# Fitting a minibinder to a DUF4274 protein

A tryptophan, with its broad, flat ring, sits on a helix in the site studied here. The target is a DUF4274 domain-containing protein from Gammaproteobacteria, possibly just one domain of it, and the binder is a 93-residue minibinder.

Target: MTLFIHVPRDATPETLWHMCLDYNWDDGFAFPQAIADHPNCDLAVALELFWLSNAISIYLGEVSNGAYNADWRCFCSSITQRILSGHYVQGATSFQVPLTKVQIYKYRKLGVPSLLLGGSWSV

Starting binder: SKEIEKLKKELRKLAEKVIEALAKKEDKYQDEFKKVAKKLKVSDKEFEKILSKIKNEVENFKDPEQPGGQPRKYKLINEVMNTVDELEYKREN

Structure prediction before any mutation:
């Protein structure tokens, strides 16, 4: 059932967000990329993709490069660059960072930009 | 401190090895993993909770080299390291 997934052109940010949460990442990165490219993908959806893909590990240089993880690394680098460059706008959908205060403090100390650590709201 | 950072880097590497071994139904590296965790002041009870979480999560892993296996592996590694950081914070406060 999940082997053929498409993103409706008129999907709202909330619909895109639910699709991210339901996605089985074993099916690859084409579908997450379609969400990231979607005209209605807002900042909250993009941040959800960042954390669901575990892009934080790529950002911090904690991942060994290998041919088998190249697609993952490429997706994570792309979504990170887009978020940090302001490609995505703040919409009505909110993002709740999946981190404790200790984890947020640690990432801030490591130089992770506040934008990646949650909406205006969790930091 | 430099010593704590070195131990955390070592623990992260061992967590990855333990996860990869468990995905292949092997018990390798668990003693080494425990030894480094104890140097970071993780109690035996706390360690057994961490190891149990790893085993439960790996039960649902397919192949770490499938597209979704890499994000899941590193997410689990991060959860382990975050647990160690939380325990450290509690001891100091």
């Amino acid at each position: 059932m999940t082997l053929f997934i498409h993103v409706p052109r008129d999907a709202t940010p909330e619909t895109l967000w639910h699709m991210c949460l339901d996605y089985n990442w074993d099916d690859g990165f084409a579908f997450p990329q379609a969400i990231a490219d979607h005209p209605n993908c807002d900042l909250a959806v993009a941040l959800e993709l960042f954390w669901l893909s575990n892009a934080i590990s790529i950002y911090l240089g904690e991942v060994s490069n290998g041919a088998y993880n190249a697609d993952w690394r490429c997706f994570c680098s792309s979504i990170t660059q887009r978020i940090l460059s302001g490609h995505y706008v703040q919409g009505a959908t909110s993002f709740q960072v999946p981190l404790t205060k200790v984890q947020i403090y640690k990432y801030r100390k490591l130089g992770v930009p506040s934008l990646l650590l949650g909406g205006s709201w969790s930091v | 401190s430099k010593e704590i950072e070195k131990l955390k880097k070592e623990l992260r590497k061992l967590a990855e090895k333990v996860i990869e071994a468990l995905a292949k139904k092997e018990d390798k590296y668990q003693d080494e993993f425990k030894k480094v965790a104890k140097k970071l002041k993780v109690s035996d009870k706390e360690f057994e909770k961490i190891l149990s979480k790893i085993k439960n999560e790996v039960e649902n892993f397919k192949d770490p080299e499938q597209p979704g296996g890499q994000p899941r592996k590193y997410k689990l590694i991060n959860e382990v390291m975050n647990t160690v950081d939380e325990l450290e914070y509690k001891r100091e406060n």

All structures and outcomes here are computed, not measured. The binder's fourth helix runs past that tryptophan, target Trp72, and supplies most of the starting contacts. Each variant mutates the parent, meaning the best binder so far.

## 1. Arg12 to Tyr, Glu86 to Arg

Q: Does this variant gain or lose predicted affinity?

A: It loses heavily, and cannot be placed reliably on the target. In the parent, Arg12 on the first helix forms a salt bridge with target Glu62, while Glu86 on the fourth hydrogen-bonds to target Thr100. Removing one charge and reversing the other could each do harm.

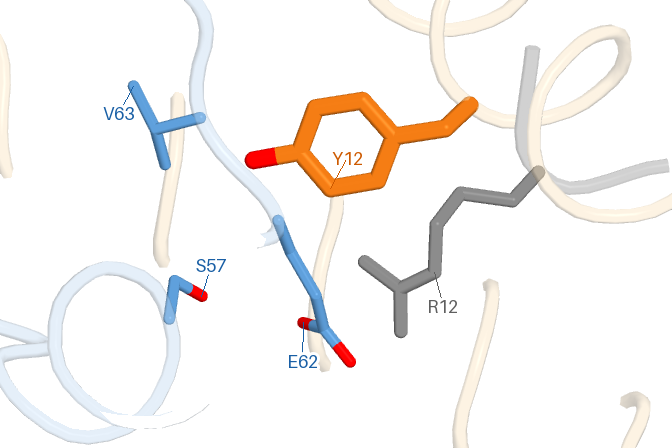
Arg12 to Tyr near target Ser57, Glu62 and Val63, with the old side chain gray, the new one orange and target residues blue. In every panel, a dashed line is a polar contact in that particular model; the description keeps to bonds found in a majority of the models.

## 2. Pro67 to Phe, Arg72 to Lys, Asn82 to Asp

Q: Which is predicted to bind more tightly, variant or parent?

A: The parent. Lys72 preserves the salt bridge to target Asp26, and Asp82 forms one with target Lys106. However, Phe67 gives up proline's contact with target Gly28 and Phe29, and binder Gln70 leaves target Tyr68. The lost packing may outweigh the new charge pair.

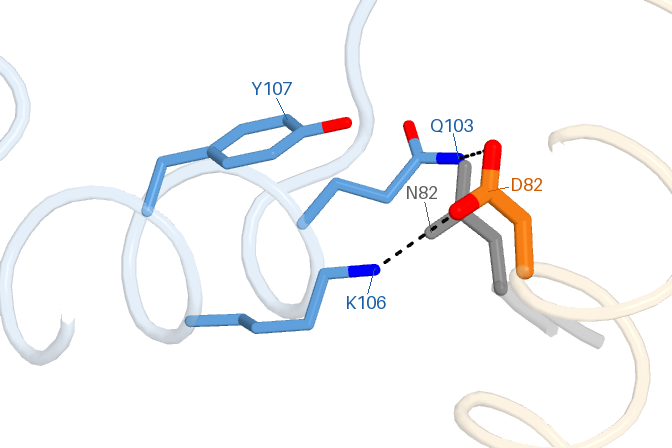
Asn82 to Asp beside target Gln103, Lys106 and Tyr107.

## 3. Gln66 to Arg, Arg72 to His, Glu86 to Ser

Q: Is the binder expected to attach better after these mutations?

A: No, far less well, with no dependable placement. Histidine probably cannot maintain the salt bridge to target Asp26, and serine may be too short to reach target Thr100 and Val102. The loop residue Gln66 only grazes the target in the parent.

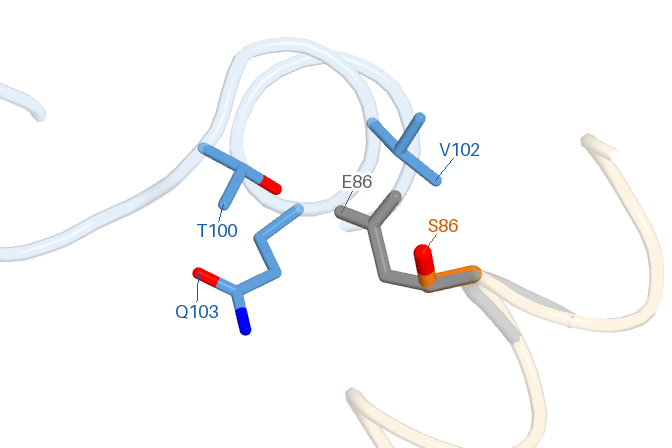
Glu86 to Ser, overlaid on the parent's pose, with target Thr100, Val102 and Gln103.

## 4. Glu65 to Asp, Asp85 to Asn, Tyr89 to Trp

Q: Suppose we swap these in. Is that a predicted upgrade?

A: No, a steep downgrade, and the binding geometry becomes uncertain. The mutations look mild, yet they shorten a loop residue resting on target Tyr68, neutralize the partner of target Lys106 and enlarge the ring against target Val102. Any of them could be responsible.

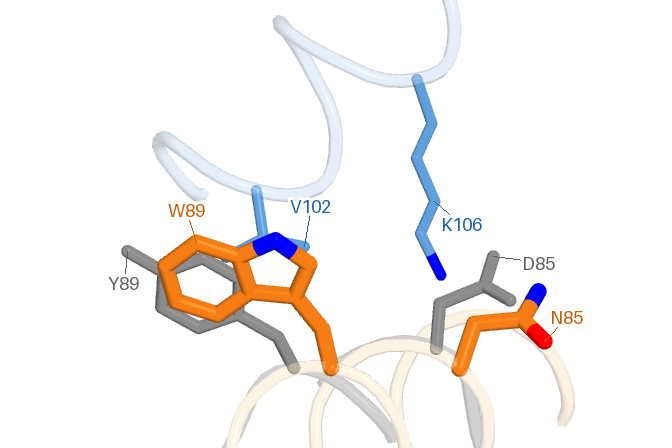
Asp85 to Asn and Tyr89 to Trp with target Val102 and Lys106.

## 5. Gly68 to Tyr, Gln70 to Ile, Asn82 to Ser

Q: Can these mutations be regarded as beneficial for modelled binding?

A: No, they are highly detrimental, leaving no trustworthy arrangement. The parent's Gly68 makes a backbone hydrogen bond with target Trp25, so a bulky ring may not fit there. Gln70 normally lies against target Tyr68, Asn69 and Trp72, and Asn82 hydrogen-bonds to target Lys106; the shorter replacements may not reach.

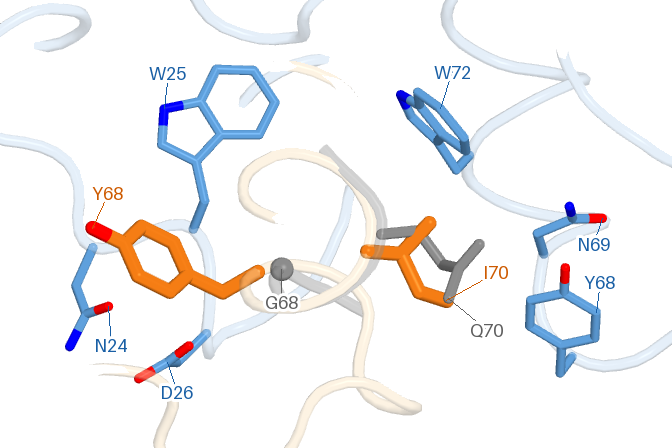
Gly68 to Tyr and Gln70 to Ile among target Asn24, Trp25, Asp26, Tyr68, Asn69 and Trp72.

## 6. Gln66 to Thr

Q: Does this mutation weaken or strengthen predicted binding?

A: Neither; it holds about steady, so the parent stays. This loop position trades a faint touch on target Asp26 for one on target Tyr68. Binder Pro67 also slips off target Gly28 and Phe29, suggesting that those contacts alone matter little.

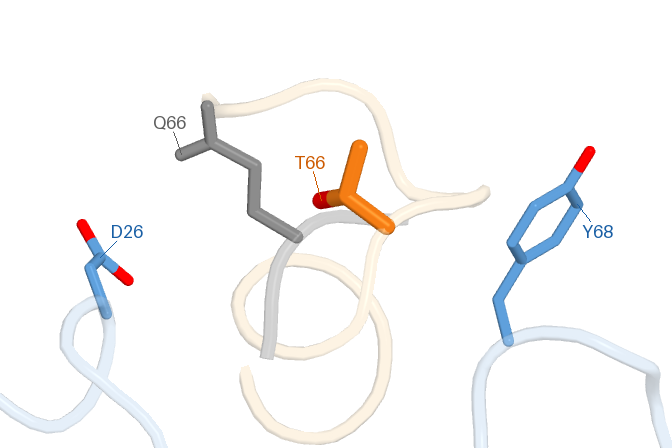
Gln66 to Thr near target Asp26 and Tyr68.

## 7. Arg12 to His, Glu65 to Leu, Glu86 to Trp

Q: Does computed affinity rise or fall?

A: It falls. His12 loses the salt bridge to target Glu62, Leu65 only brushes target Tyr68, and Trp86 finds no lasting contact. Long, charged side chains seem to suit these spots better, though their contributions cannot be separated.

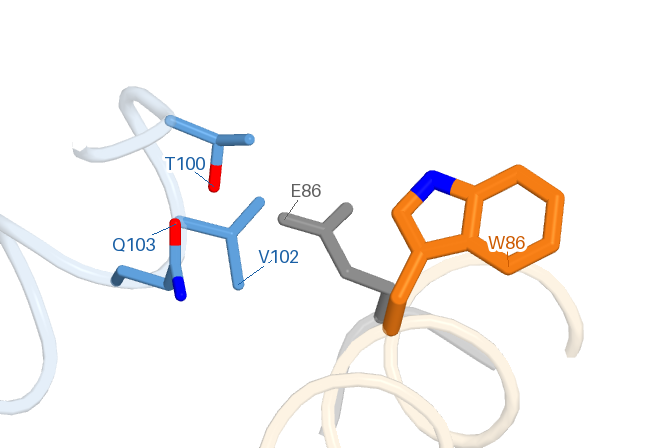
Glu86 to Trp near target Thr100, Val102 and Gln103.

## 8. Gln70 to His

Q: Is the variant or its parent the tighter binder in the prediction?

A: The parent. Histidine still meets target Tyr68 and Trp72 but misses Asn69, perhaps because its ring is less adaptable than glutamine's flexible arm. Binder Pro67 loses its packing too, and a new salt bridge from binder Lys62 to target Asp27 does not compensate.

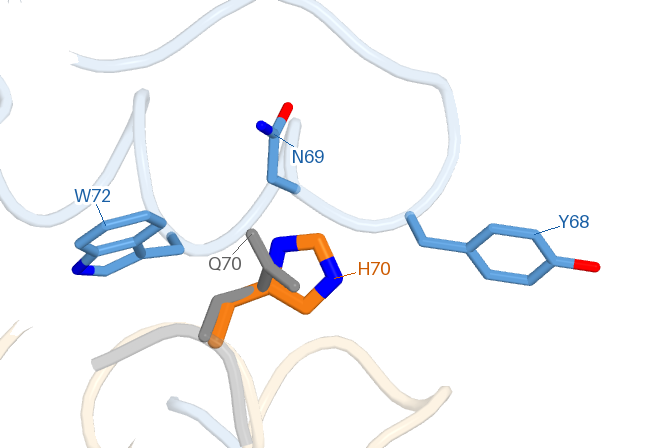
Gln70 to His beside target Tyr68, Asn69 and Trp72.

## 9. Pro71 to Met

Q: Should we expect better attachment?

A: Yes, it is predicted to attach better, and this variant becomes the parent. Proline, in the fourth helix, reaches only target Trp72. Methionine keeps that contact and extends to target Trp25, Phe29 and Ser53. Its flexible, nonpolar chain probably fills an aromatic hollow that proline leaves open.

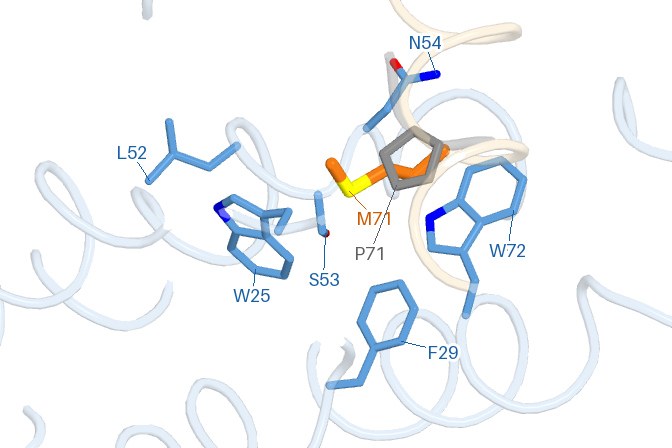
Pro71 to Met amid target Trp25, Phe29, Leu52, Ser53, Asn54 and Trp72.

## 10. Pro67 to Ala, Lys75 to Tyr, Tyr89 to Phe

Q: Would these swaps upgrade modelled binding?

A: No, they are a downgrade. Ala67 gains contact with target Phe29 and a backbone hydrogen bond to target Tyr68, while Phe89 still covers target Val102. Tyr75 stays against target Asn54 but loses lysine's hydrogen bond to the backbone of target Leu52, a plausible cause.

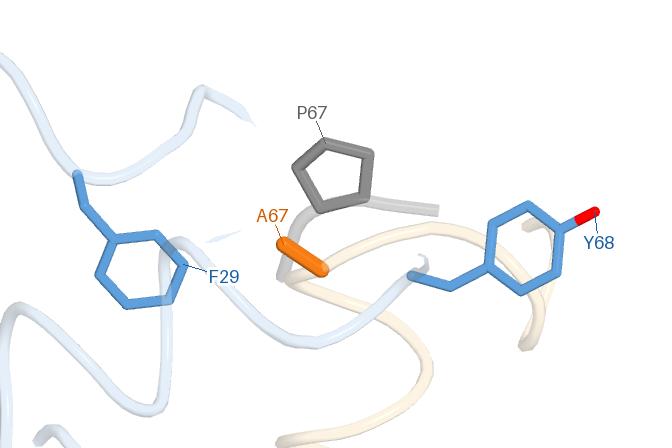
Pro67 to Ala with target Phe29 and Tyr68.

## 11. Asp85 to Pro, Tyr89 to Gln

Q: Is this pair predicted to benefit engagement of the target?

A: No, it is severely detrimental, and no credible complex emerges. Proline cannot form the salt bridge to target Lys106 and may kink the fourth helix. Glutamine also removes the ring that covers target Val102.

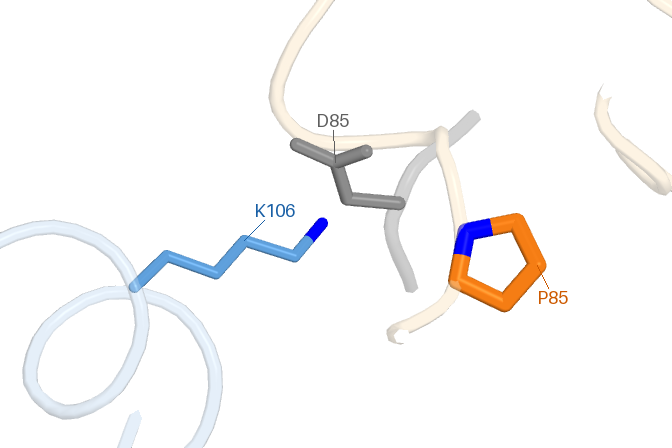
Asp85 to Pro near target Lys106.

## 12. Ile4 to Thr, Pro64 to Leu

Q: Do these mutations strengthen or weaken computed binding?

A: They strengthen it, and both pass into the new parent. Neither position 4, in the first helix, nor position 64, in a loop, holds the target before or after, so contacts do not explain the gain. Removing proline might let the loop settle differently.

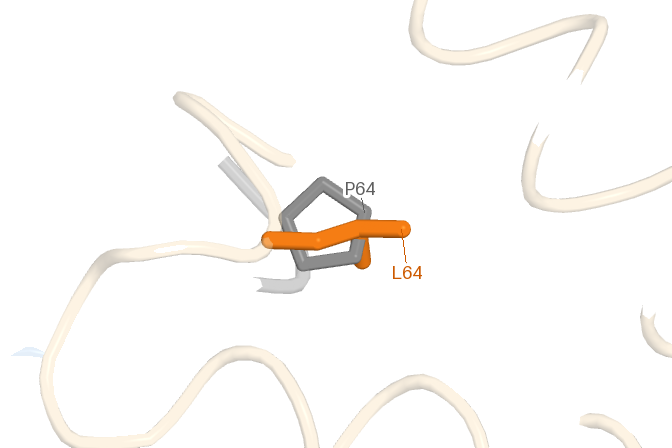
Pro64 to Leu, with no target residue close enough to draw.

## 13. Gln66 to His, Tyr74 to Pro, Tyr89 to Gly

Q: Is predicted affinity gained or lost?

A: Much is lost. His66 stays clear of the target, and Gly89 abandons target Val102. Pro74 still touches target Val63 and Trp72, but binder Lys75 and Asn78 lose their hydrogen bonds to target Leu52, Asn54 and Ser57. Proline may distort the helix, and new backbone hydrogen bonds from binder Gln70 do not rescue the variant.

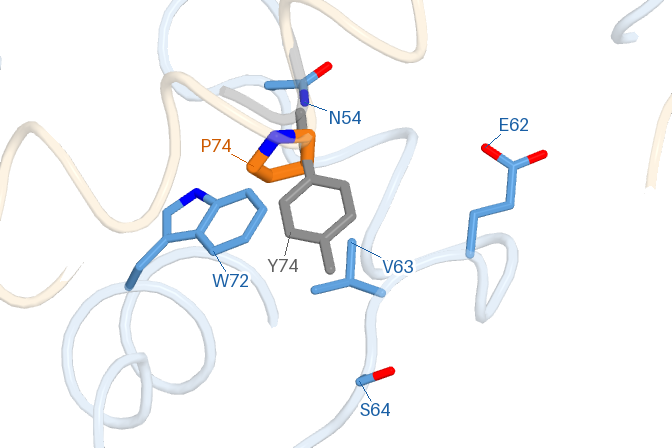
Tyr74 to Pro among target Asn54, Glu62, Val63, Ser64 and Trp72.

## 14. Glu86 to Gln

Q: Which is expected to hold the target more tightly, variant or parent?

A: The parent. Glutamine retains the hydrogen bond to target Thr100 and the contact with target Val102, so lost contacts are not the explanation. The negative charge itself probably helps, perhaps because target Lys106 lies in this region. Every other replacement tried here also removes that charge.

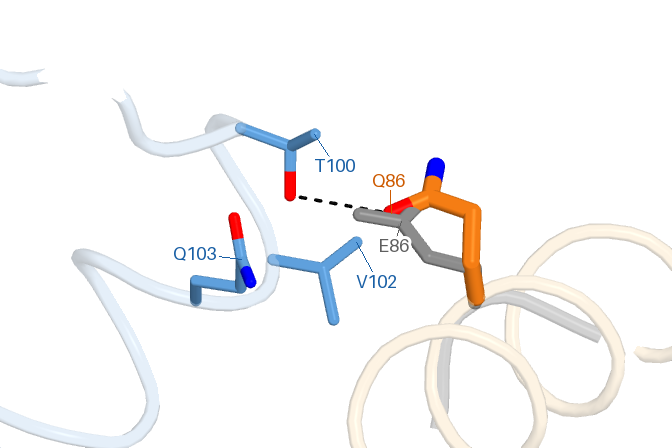
Glu86 to Gln beside target Thr100, Val102 and Gln103.

## 15. Ser52 to Lys, Gln66 to Thr, Arg72 to Tyr

Q: Does the modelled binder now attach better than before?

A: Yes, and all three mutations are carried forward. Tyr72 gives up arginine's salt bridge but lies against target Trp25 and Asp26, hydrogen-bonding to the backbone of Trp25. Binder Lys62 now meets target Asp26 too. Tyrosine is the likeliest contributor, since Lys52 on the third helix makes no stable contact and Thr66 was neutral earlier, but it is not tested alone.

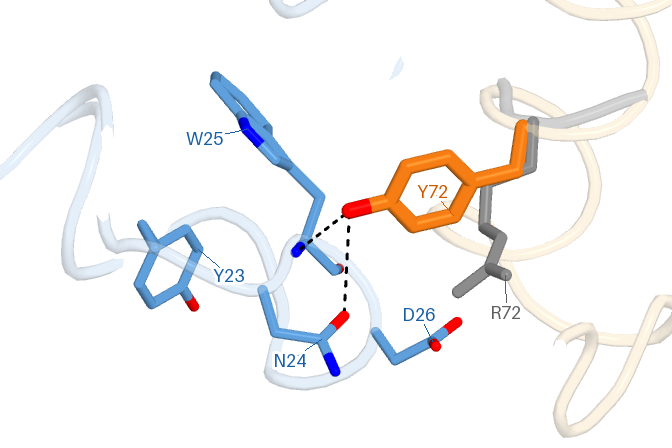
Arg72 to Tyr with target Tyr23, Asn24, Trp25 and Asp26.

## 16. Glu65 to Asp, Gln70 to Arg, Glu86 to Leu

Q: Would making these swaps be an upgrade in predicted binding?

A: No, a major downgrade, with the binder's position left in doubt. The parent's Glu65 and Gln70 both rest on target Tyr68, a fit that a shorter acid and a larger base may upset. Leu86 also removes both the charge and the group that hydrogen-bonds to target Thr100.

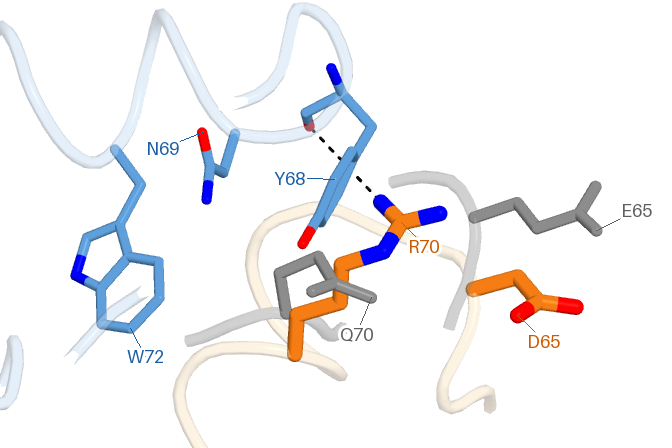
Gln70 to Arg and Glu65 to Asp near target Tyr68, Asn69 and Trp72.

## What this target wants

The best design is variant 15, predicted to bind far better than the start, with a confidently modelled interface. It carries Thr4, Lys52, Leu64, Thr66, Met71 and Tyr72.

Final binder: SKETEKLKKELRKLAEKVIEALAKKEDKYQDEFKKVAKKLKVSDKEFEKILKKIKNEVENFKDLETPGGQMYKYKLINEVMNTVDELEYKREN

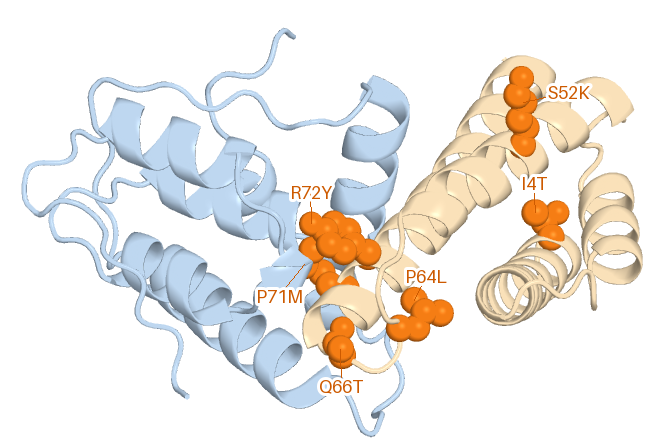
The final complex, with the target pale blue, the binder pale orange and side chains that differ from the start as orange spheres.

The predictions favor a fourth helix that complements the target's aromatic patch. The clearest gain comes from a flexible, nonpolar residue at binder position 71, reaching target Trp25, Phe29 and Trp72. Beside it, they favor glutamine at 70 and probably tyrosine at 72, offering both a ring and a hydrogen bond to target Trp25.

Farther along, they favor an acid at binder position 86, facing target Thr100. With less certainty, because the mutations come in groups, they support keeping binder Tyr74 against target Trp72, Lys75 at the backbone of target Leu52, Asp85 opposite target Lys106, Tyr89 over target Val102 and Arg12 paired with target Glu62.

They argue against neutralizing Glu86 or putting histidine at 70 and, more tentatively, against bulk at 68 or new prolines within the fourth helix.